A small helical binder on the helical face of a deoxyribosyltransferase

The surface to be covered is mostly helical: a greasy strip of isoleucine, phenylalanine, tryptophan and methionine, with arginines, lysines and histidines around it. It belongs to a nucleoside 2-deoxyribosyltransferase from Alphaproteobacteria, an enzyme that moves deoxyribose between nucleobases. The binder is an 84-residue helical minibinder. Nothing described here has been made or tested in a laboratory: the structures are computed, and every effect on binding is a prediction.

Target sequence: MRIYLSGPISGASCEEIADWRMQAAAMLPAGVDVYDPASSPYDAELASDVPKTPSAALARLMHGRLVVDRNKHIIQSSDVMLANFLHSDRASIGSIGEIFWANAFRIPIVIVREQSGNVHDHAMLNAIASVVTSSLEGGCEAALNILGTDARVGGHG
Starting binder sequence: SEEEELARLLRDILNGKKVNGSPEEIMRLMDFVMIAYYELENGDDDDDDDDDDFGGFTEDELVELLYRLPYEYFKAQKEEEEQQ

Computed backbone of the complex, before any changes:
């Protein structure tokens, strides 16, 4: 069973990005595979960018295409998306796009955001989310409920 | 090219034109928005205006498309199901 973690990656603090991911992983039972695309959202380092490619424009197109294909595949093979927008003050284009891919693939979506004032409080996101909750712990609990696993906070089966 | 066609269609949508197409065609538009987004994130910090204009969309334009295209996708998907 896989939970896909979605949330803002663009931001100054690697500690903020890593902190909520580590908190989520600590709340989830060991049998749940937690995928975080922030570890490798674009892995274009595969080849050193030696100027052996004849077209830079083609290389950029192939890179964007590869990222799209990879992320869609991983989302499609996931069982639930946990989208964390806590402390976000600008629309997260990457996460919004991932949410719509998940919905198109019929992957359940849990959104975590402040009860009011978050820029991701948008009619389209509200309409497609399975659950909207206001804490990361609540989001993880909702994701486990969607997975239907016996491993729950408090050990209830 | 297909990319130039998709970019033109997305600009027409931003200018208020109706979205027509199958769910598959609209998904290609959504995918192209995400390609443009990933290129924007990988672009130069100082000088984005002189890049090859594969997308050329601003962040605000991408957000607008991301909130609009999914509605059109589900509408097209529902219409296709009703033909069953």
């Amino acid at each position: 069973m896989r939970i896909y973690l979605s949330g803002p990656i663009s931001g100054a603090s690697c500690e903020e990005i890593a902190d909520w991911r580590m908190q989520a992983a600590a709340m989830l039972p060991a049998g749940v595979d937690v995928y975080d695309p922030a570890s490798s959202p674009y892995d274009a380092e595969l080849a050193s960018d030696v100027p052996k490619t004849p077209s830079a424009a083609l290389a950029r197109l192939m890179h964007g295409r590869l990222v799209v294909d990879r992320n869609k595949h991983i989302i499609q093979s996931s069982d639930v998306m946990l989208a964390n927008f806590l402390h976000s003050d600008r629309a997260s284009i990457g996460s919004i796009g991932e949410i719509f891919w998940a919905n198109a693939f019929r992957i359940p979506i849990v959104i975590v955001r402040e009860q009011s004032g978050n820029v991701h409080d948008h009619a389209m996101l509200n309409a497609i989310a399975s659950v909207v909750t206001s804490s990361l712990e609540g989001g993880c609990e909702a994701a486990l409920n969607i997975l239907g696993t016996d491993a729950r906070v408090g050990g209830h089966g | 090219s297909e990319e130039e066609e998709l970019a033109r269609l997305l600009r027409d949508i931003l200018n208020g034109k109706k979205v027509n197409g199958s769910p598959e065609e609209i998904m290609r538009l959504m995918d192209f928005v995400m390609i443009a987004y990933y290129e924007l994130e990988n672009g130069d910090d100082d000088d984005d205006d002189d890049d090859d204009d594969f997308g050329g969309f601003t962040e605000d334009e991408l957000v607008e498309l991301l909130y609009r295209l999914p509605y059109e996708y589900f509408k097209a998907q529902k219409e296709e199901e009703e033909q069953q």

In the starting model, binder helices 2 and 4 do most of the work. M30 and M34 on helix 2 lie against the target's F100 and W101, while L62, V63 and L66 on helix 4 cover the target's I93. Charged binder residues meet the basic ones: D31 pairs with the target's K72, E59 with R90 and E81 with R106. Each mutant below is compared with the best design so far.

1. Q: F74 sits on binder helix 4, its ring against the target's N103. What does the substitution F74M do?
A: The mutant outperforms the starting design in silico and becomes the best design so far. M74 leaves N103 and rests on the target's I128 instead. A likely reason is that a greasy side chain gains more from a greasy neighbor than from a polar asparagine.

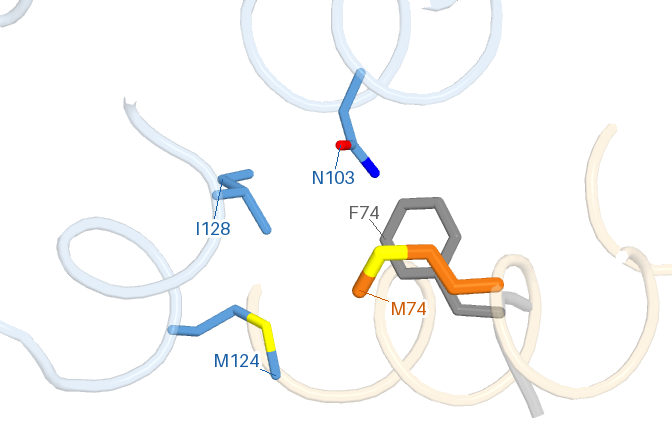
Close-up of F74M, with the old side chain in gray, the new one in orange and the target's N103, M124 and I128 in blue. These views use one predicted model apiece and draw its polar contacts as dashes; only those that persist from model to model count as bonds in the text.

2. Q: D31, on binder helix 2, makes a salt bridge with the target's K72, a hydrogen bond to W101 and contact with V68. What follows from D31S?
A: This mutant is predicted to bind more weakly, so the best design so far stays. S31 keeps only faint contact with V68, K72 and W101. Serine is shorter and uncharged, which probably explains the loss: it cannot form a salt bridge with the lysine. New contacts nearby, such as binder M27 against K72, do not make up for it.

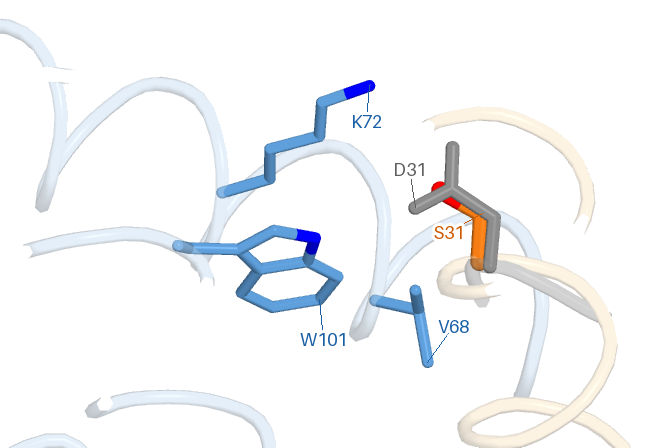
Close-up of D31S beside the target's V68, K72 and W101.

3. Q: M27 on helix 2 touches the target's F100, and M74 on helix 4 touches I128. What if both become polar, as M27E/M74Q?
A: The modelled interaction gets much weaker, and the best design so far is kept. E27 gains a salt bridge with the target's K72, but Q74 has only slight contact with N103, and binder L62 loses its hold on I93. Giving up two greasy contacts probably costs more than one charge pair returns. The pair was tried together, so the damage cannot be divided between them.

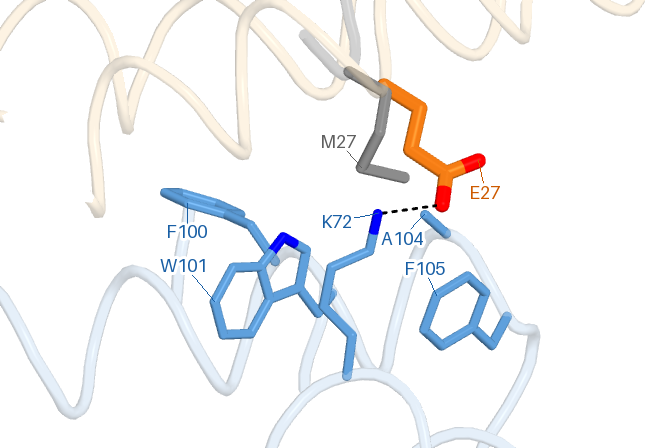
Close-up of M27E with the target's K72, F100, W101, A104 and F105.

4. Q: E41 is on helix 2 but has no lasting contact with the target. Does E41D matter?
A: By the score it makes essentially no difference, and the best design so far is unchanged. D41 has no lasting contact either. The substitution keeps the negative charge and shortens the side chain by one carbon, so a flat result is unsurprising.

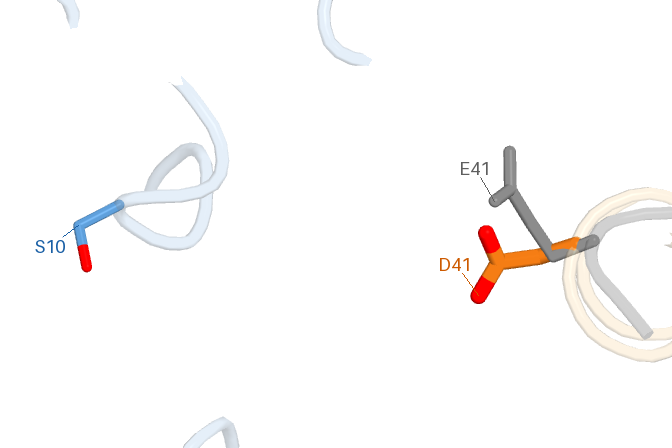
Close-up of E41D, with the target's S10 drawn.

5. Q: On helix 4, E72 has no steady target contact, and Q77 only grazes the target's A104 and R106. What does E72M/Q77R do?
A: The double mutant is superior by the score and becomes the best design so far. R77 hydrogen-bonds to the backbone of the target's A104 and lies along R106, despite the like charges. M72 still has no steady contact. The new contacts at 77 may explain the gain, but no mutant separates the two substitutions, so the credit stays shared.

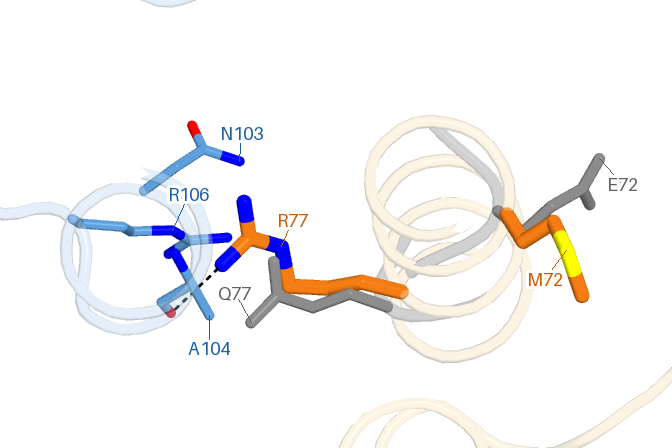
Close-up of Q77R and E72M near the target's N103, A104 and R106.

6. Q: Position 31 again: what if the aspartate that pairs with the target's K72 becomes a lysine, D31K?
A: The substitution is expected to hurt, and the best design so far stands. K31 finds a new salt bridge with the target's D69, but the links to K72 and W101 are gone. Placing a positive charge where a negative one had faced K72 is the probable problem, and the new partner does not compensate.

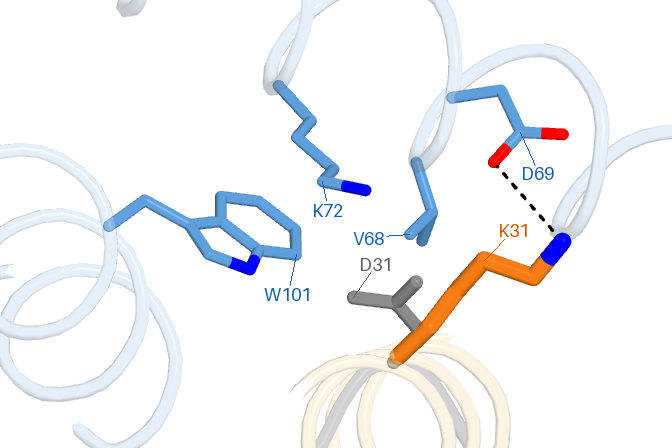
Close-up of D31K with the target's V68, D69, K72 and W101.

7. Q: E3, on helix 1, now forms a salt bridge with the target's R65. How does the shorter acid fare in E3D?
A: The mutant scores level with the best design so far, which is retained. D3 has no steady target contact, and binder E39 also lets go of the target's R60. Aspartate is one carbon shorter, which may be why it misses R65. The level score suggests that this salt bridge adds little to the predicted binding.

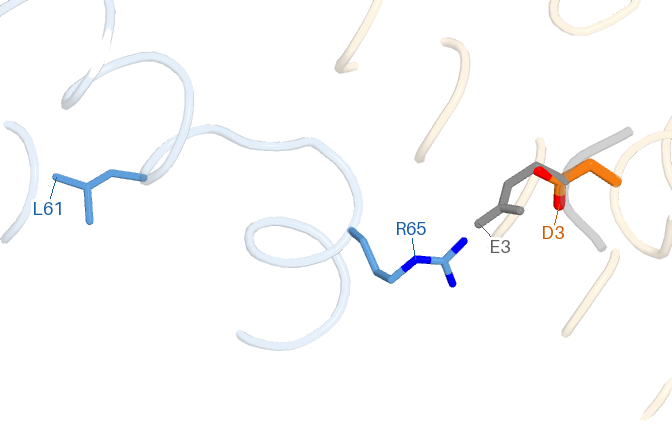
Close-up of E3D near the target's L61 and R65.

8. Q: P70 lies in helix 4 against the target's F100 and M124. What does P70L change?
A: This mutant is predicted to bind more tightly and becomes the best design so far. L70 keeps both neighbors and adds the target's I128. The larger greasy side chain probably helps by covering more of this greasy patch.

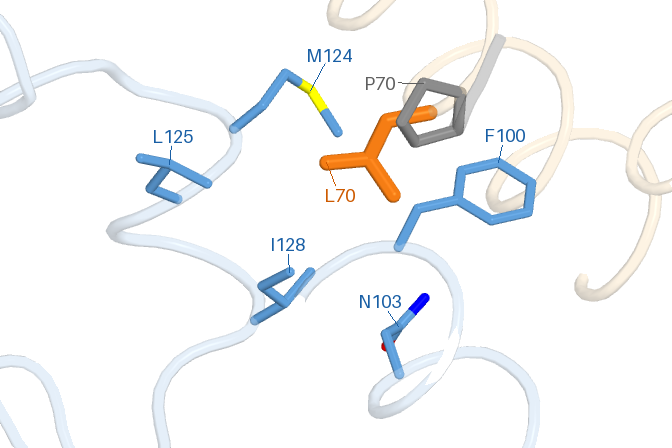
Close-up of P70L among the target's F100, N103, M124, L125 and I128.

9. Q: E39 on helix 2 rests on the target's G64, and L62 on helix 4 rests on I93. What comes of E39L/L62W?
A: There is no real change in silico, so the best design so far holds. L39 shifts to the target's L61, and W62 stays on I93. Elsewhere binder Y38 gains H63 but loses V68, and M34 loses I93. The contacts gained and lost may roughly cancel, though two substitutions made together could also hide opposite effects.

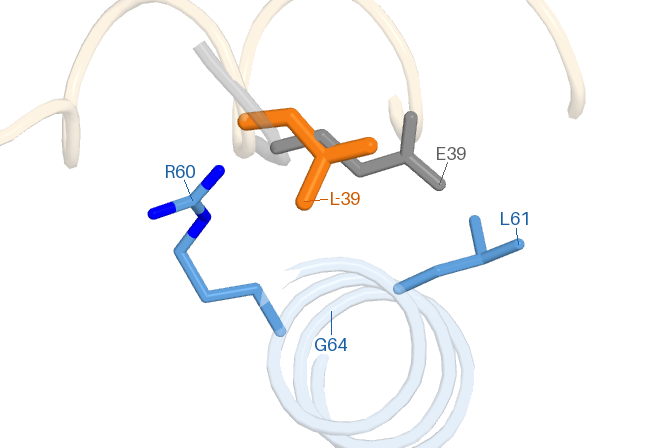
Close-up of E39L beside the target's R60, L61 and G64.

10. Q: L66 on helix 4 sits on the target's I93 and I96. Would an aromatic ring serve there, as in L66F?
A: The mutant underperforms in silico, and the best design so far remains. F66 keeps both isoleucines and even reaches G97, while binder M34 loses I93. That one lost contact hardly explains the result; the bulkier, stiffer ring may simply fit less well.

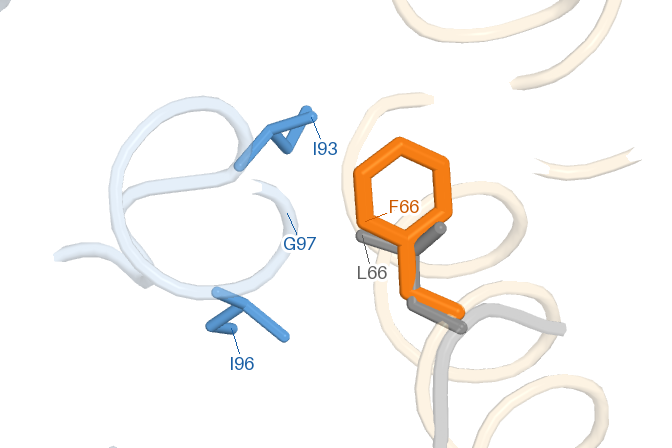
Close-up of L66F with the target's I93, I96 and G97.

11. Q: N42, on helix 2, lies against the target's H63. What does a charge do there, in N42D?
A: The modelled interaction is about as strong as before, and the best design so far stays in place. D42 keeps its contact with H63 and adds a hydrogen bond to it. That extra bond brings no visible benefit, perhaps because both side chains are polar and already suit the histidine.

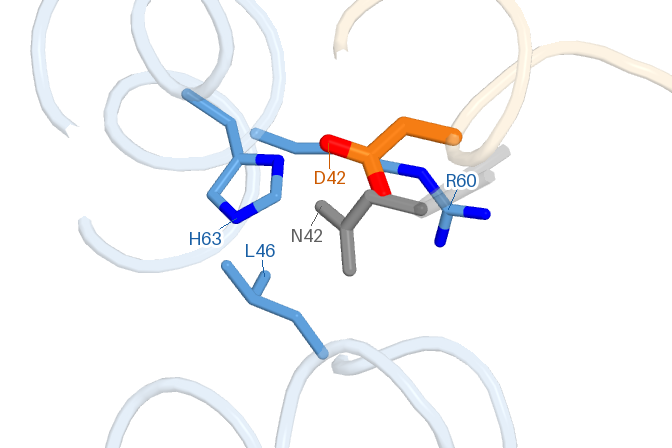
Close-up of N42D near the target's L46, R60 and H63.

12. Q: D46 is in a binder loop, with no steady target contact. What happens with D46A?
A: The score barely moves, and the best design so far is kept. A46 makes no steady contact either. In the model, binder N42 gains a hydrogen bond to the target's H63 while E59 loses its salt bridge with R90, so these distant shifts may offset each other.

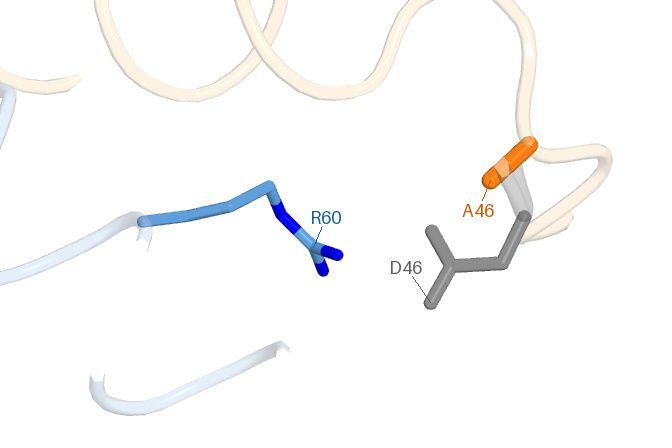
Close-up of D46A, with the target's R60 drawn.

13. Q: V63 on helix 4 covers the target's A91 and I93. Does one more carbon help, in V63L?
A: It neither helps nor hurts noticeably, and the best design so far carries on. L63 touches the same two residues, while binder L62 loses I93. Both side chains are greasy, which probably explains why either is accepted.

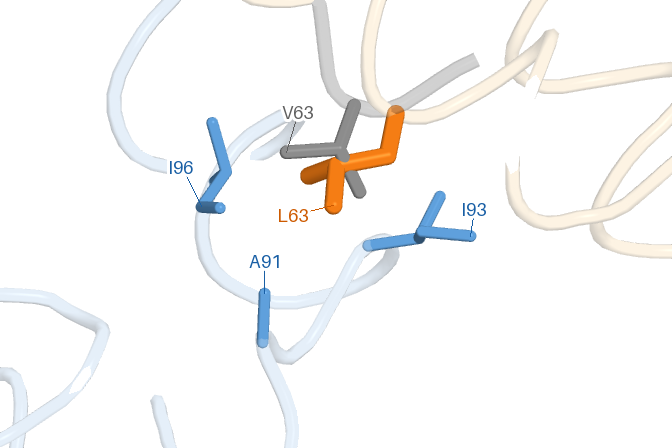
Close-up of V63L against the target's A91, I93 and I96.

14. Q: Y71 on helix 4 leans on the target's M124. What if the ring gives way to a small acid, Y71D?
A: The mutant ranks alongside the best design so far, which keeps its place. D71 still touches M124, though binder L70 loses I128. An acid gains little from a greasy methionine, so the level result suggests that the predicted binding depends little on this position.

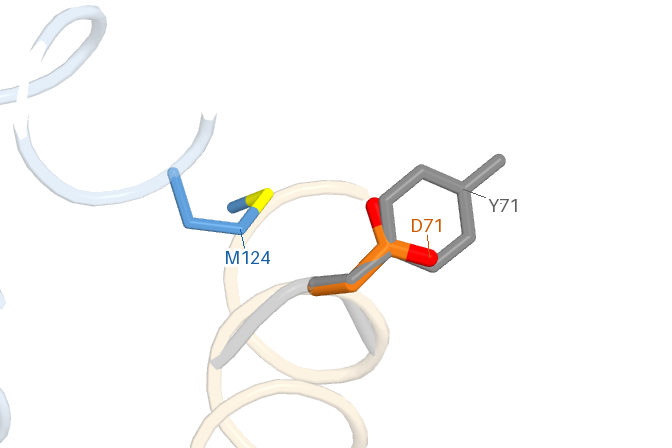
Close-up of Y71D beside the target's M124.

15. Q: On helix 2, I35 touches the target's G64, R65 and V68, and N42 touches H63. What does I35M/N42L do?
A: Predicted binding is much the same, and the best design so far is not replaced. M35 gives up V68 for L61, and L42 adds R60 to H63. Position 35 stays greasy, which may be why it tolerates the swap, but the joint test cannot rule out effects that cancel.

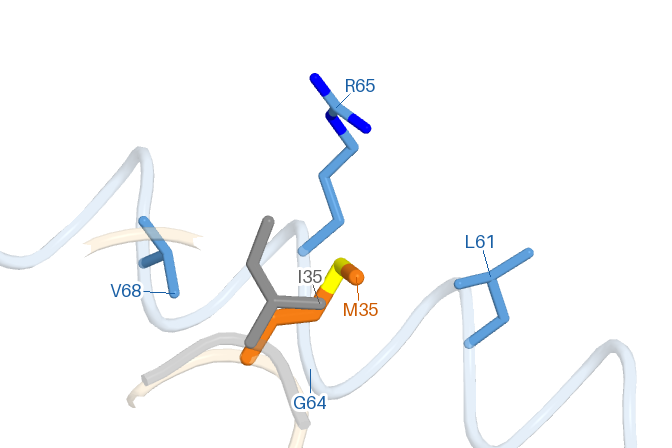
Close-up of I35M with the target's L61, G64, R65 and V68.

16. Q: What if I35 is changed alone, to its isomer leucine, I35L?
A: The result is again level, and the best design so far stands. L35 keeps the target's G64 and R65 but loses V68, and binder M34 loses I93. Leucine and isoleucine are equally greasy and the same size, which fits the small effect.

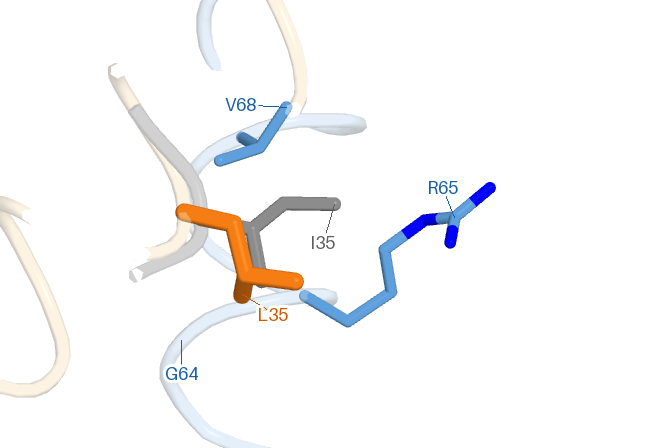
Close-up of I35L near the target's G64, R65 and V68.

The overall best design is therefore the mutant from question 8, which carries F74M/E72M/Q77R/P70L relative to the start. It is predicted to bind far more tightly than the starting design.

Final binder sequence: SEEEELARLLRDILNGKKVNGSPEEIMRLMDFVMIAYYELENGDDDDDDDDDDFGGFTEDELVELLYRLLYMYMKARKEEEEQQ

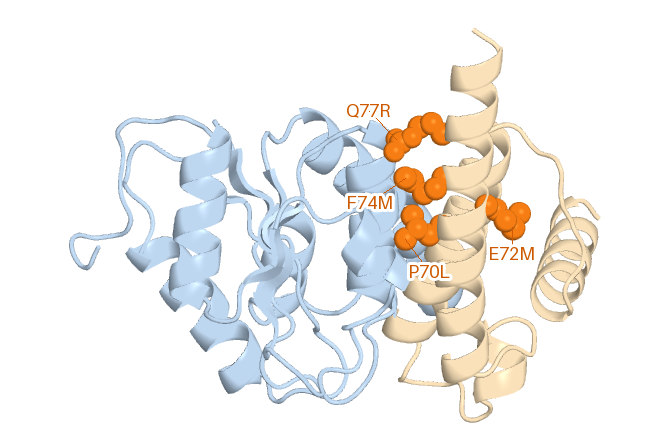
The whole final complex, with the target in pale blue, the binder in pale orange and the side chains that differ from the start as orange spheres.

What this target wants from a binder

The predictions favor a greasy core with well-placed charges around it. On helix 4, position 70 prefers leucine to proline against the target's F100, M124 and I128, and position 74 prefers methionine to phenylalanine. Position 66 should stay leucine over I93 and I96, since phenylalanine scored worse. Positions 35 and 63 need something greasy, but the exact shape seems to matter little.

The clearest polar demand is at position 31, where aspartate meets the target's K72 and W101; both serine and lysine scored worse. Arginine at 77 looks useful beside N103, A104 and R106, although it was only tested together with E72M. Positions 3, 41, 42, 46 and 71 tolerated the changes tried, so they offer room for other needs.

What to avoid is losing the negative charge opposite K72, or putting polar side chains at 27 and 74 together. Which of those two matters more remains open. M30, M34 and Y67 also line the modelled interface, but they were never varied, so their importance is only suggested by their contacts.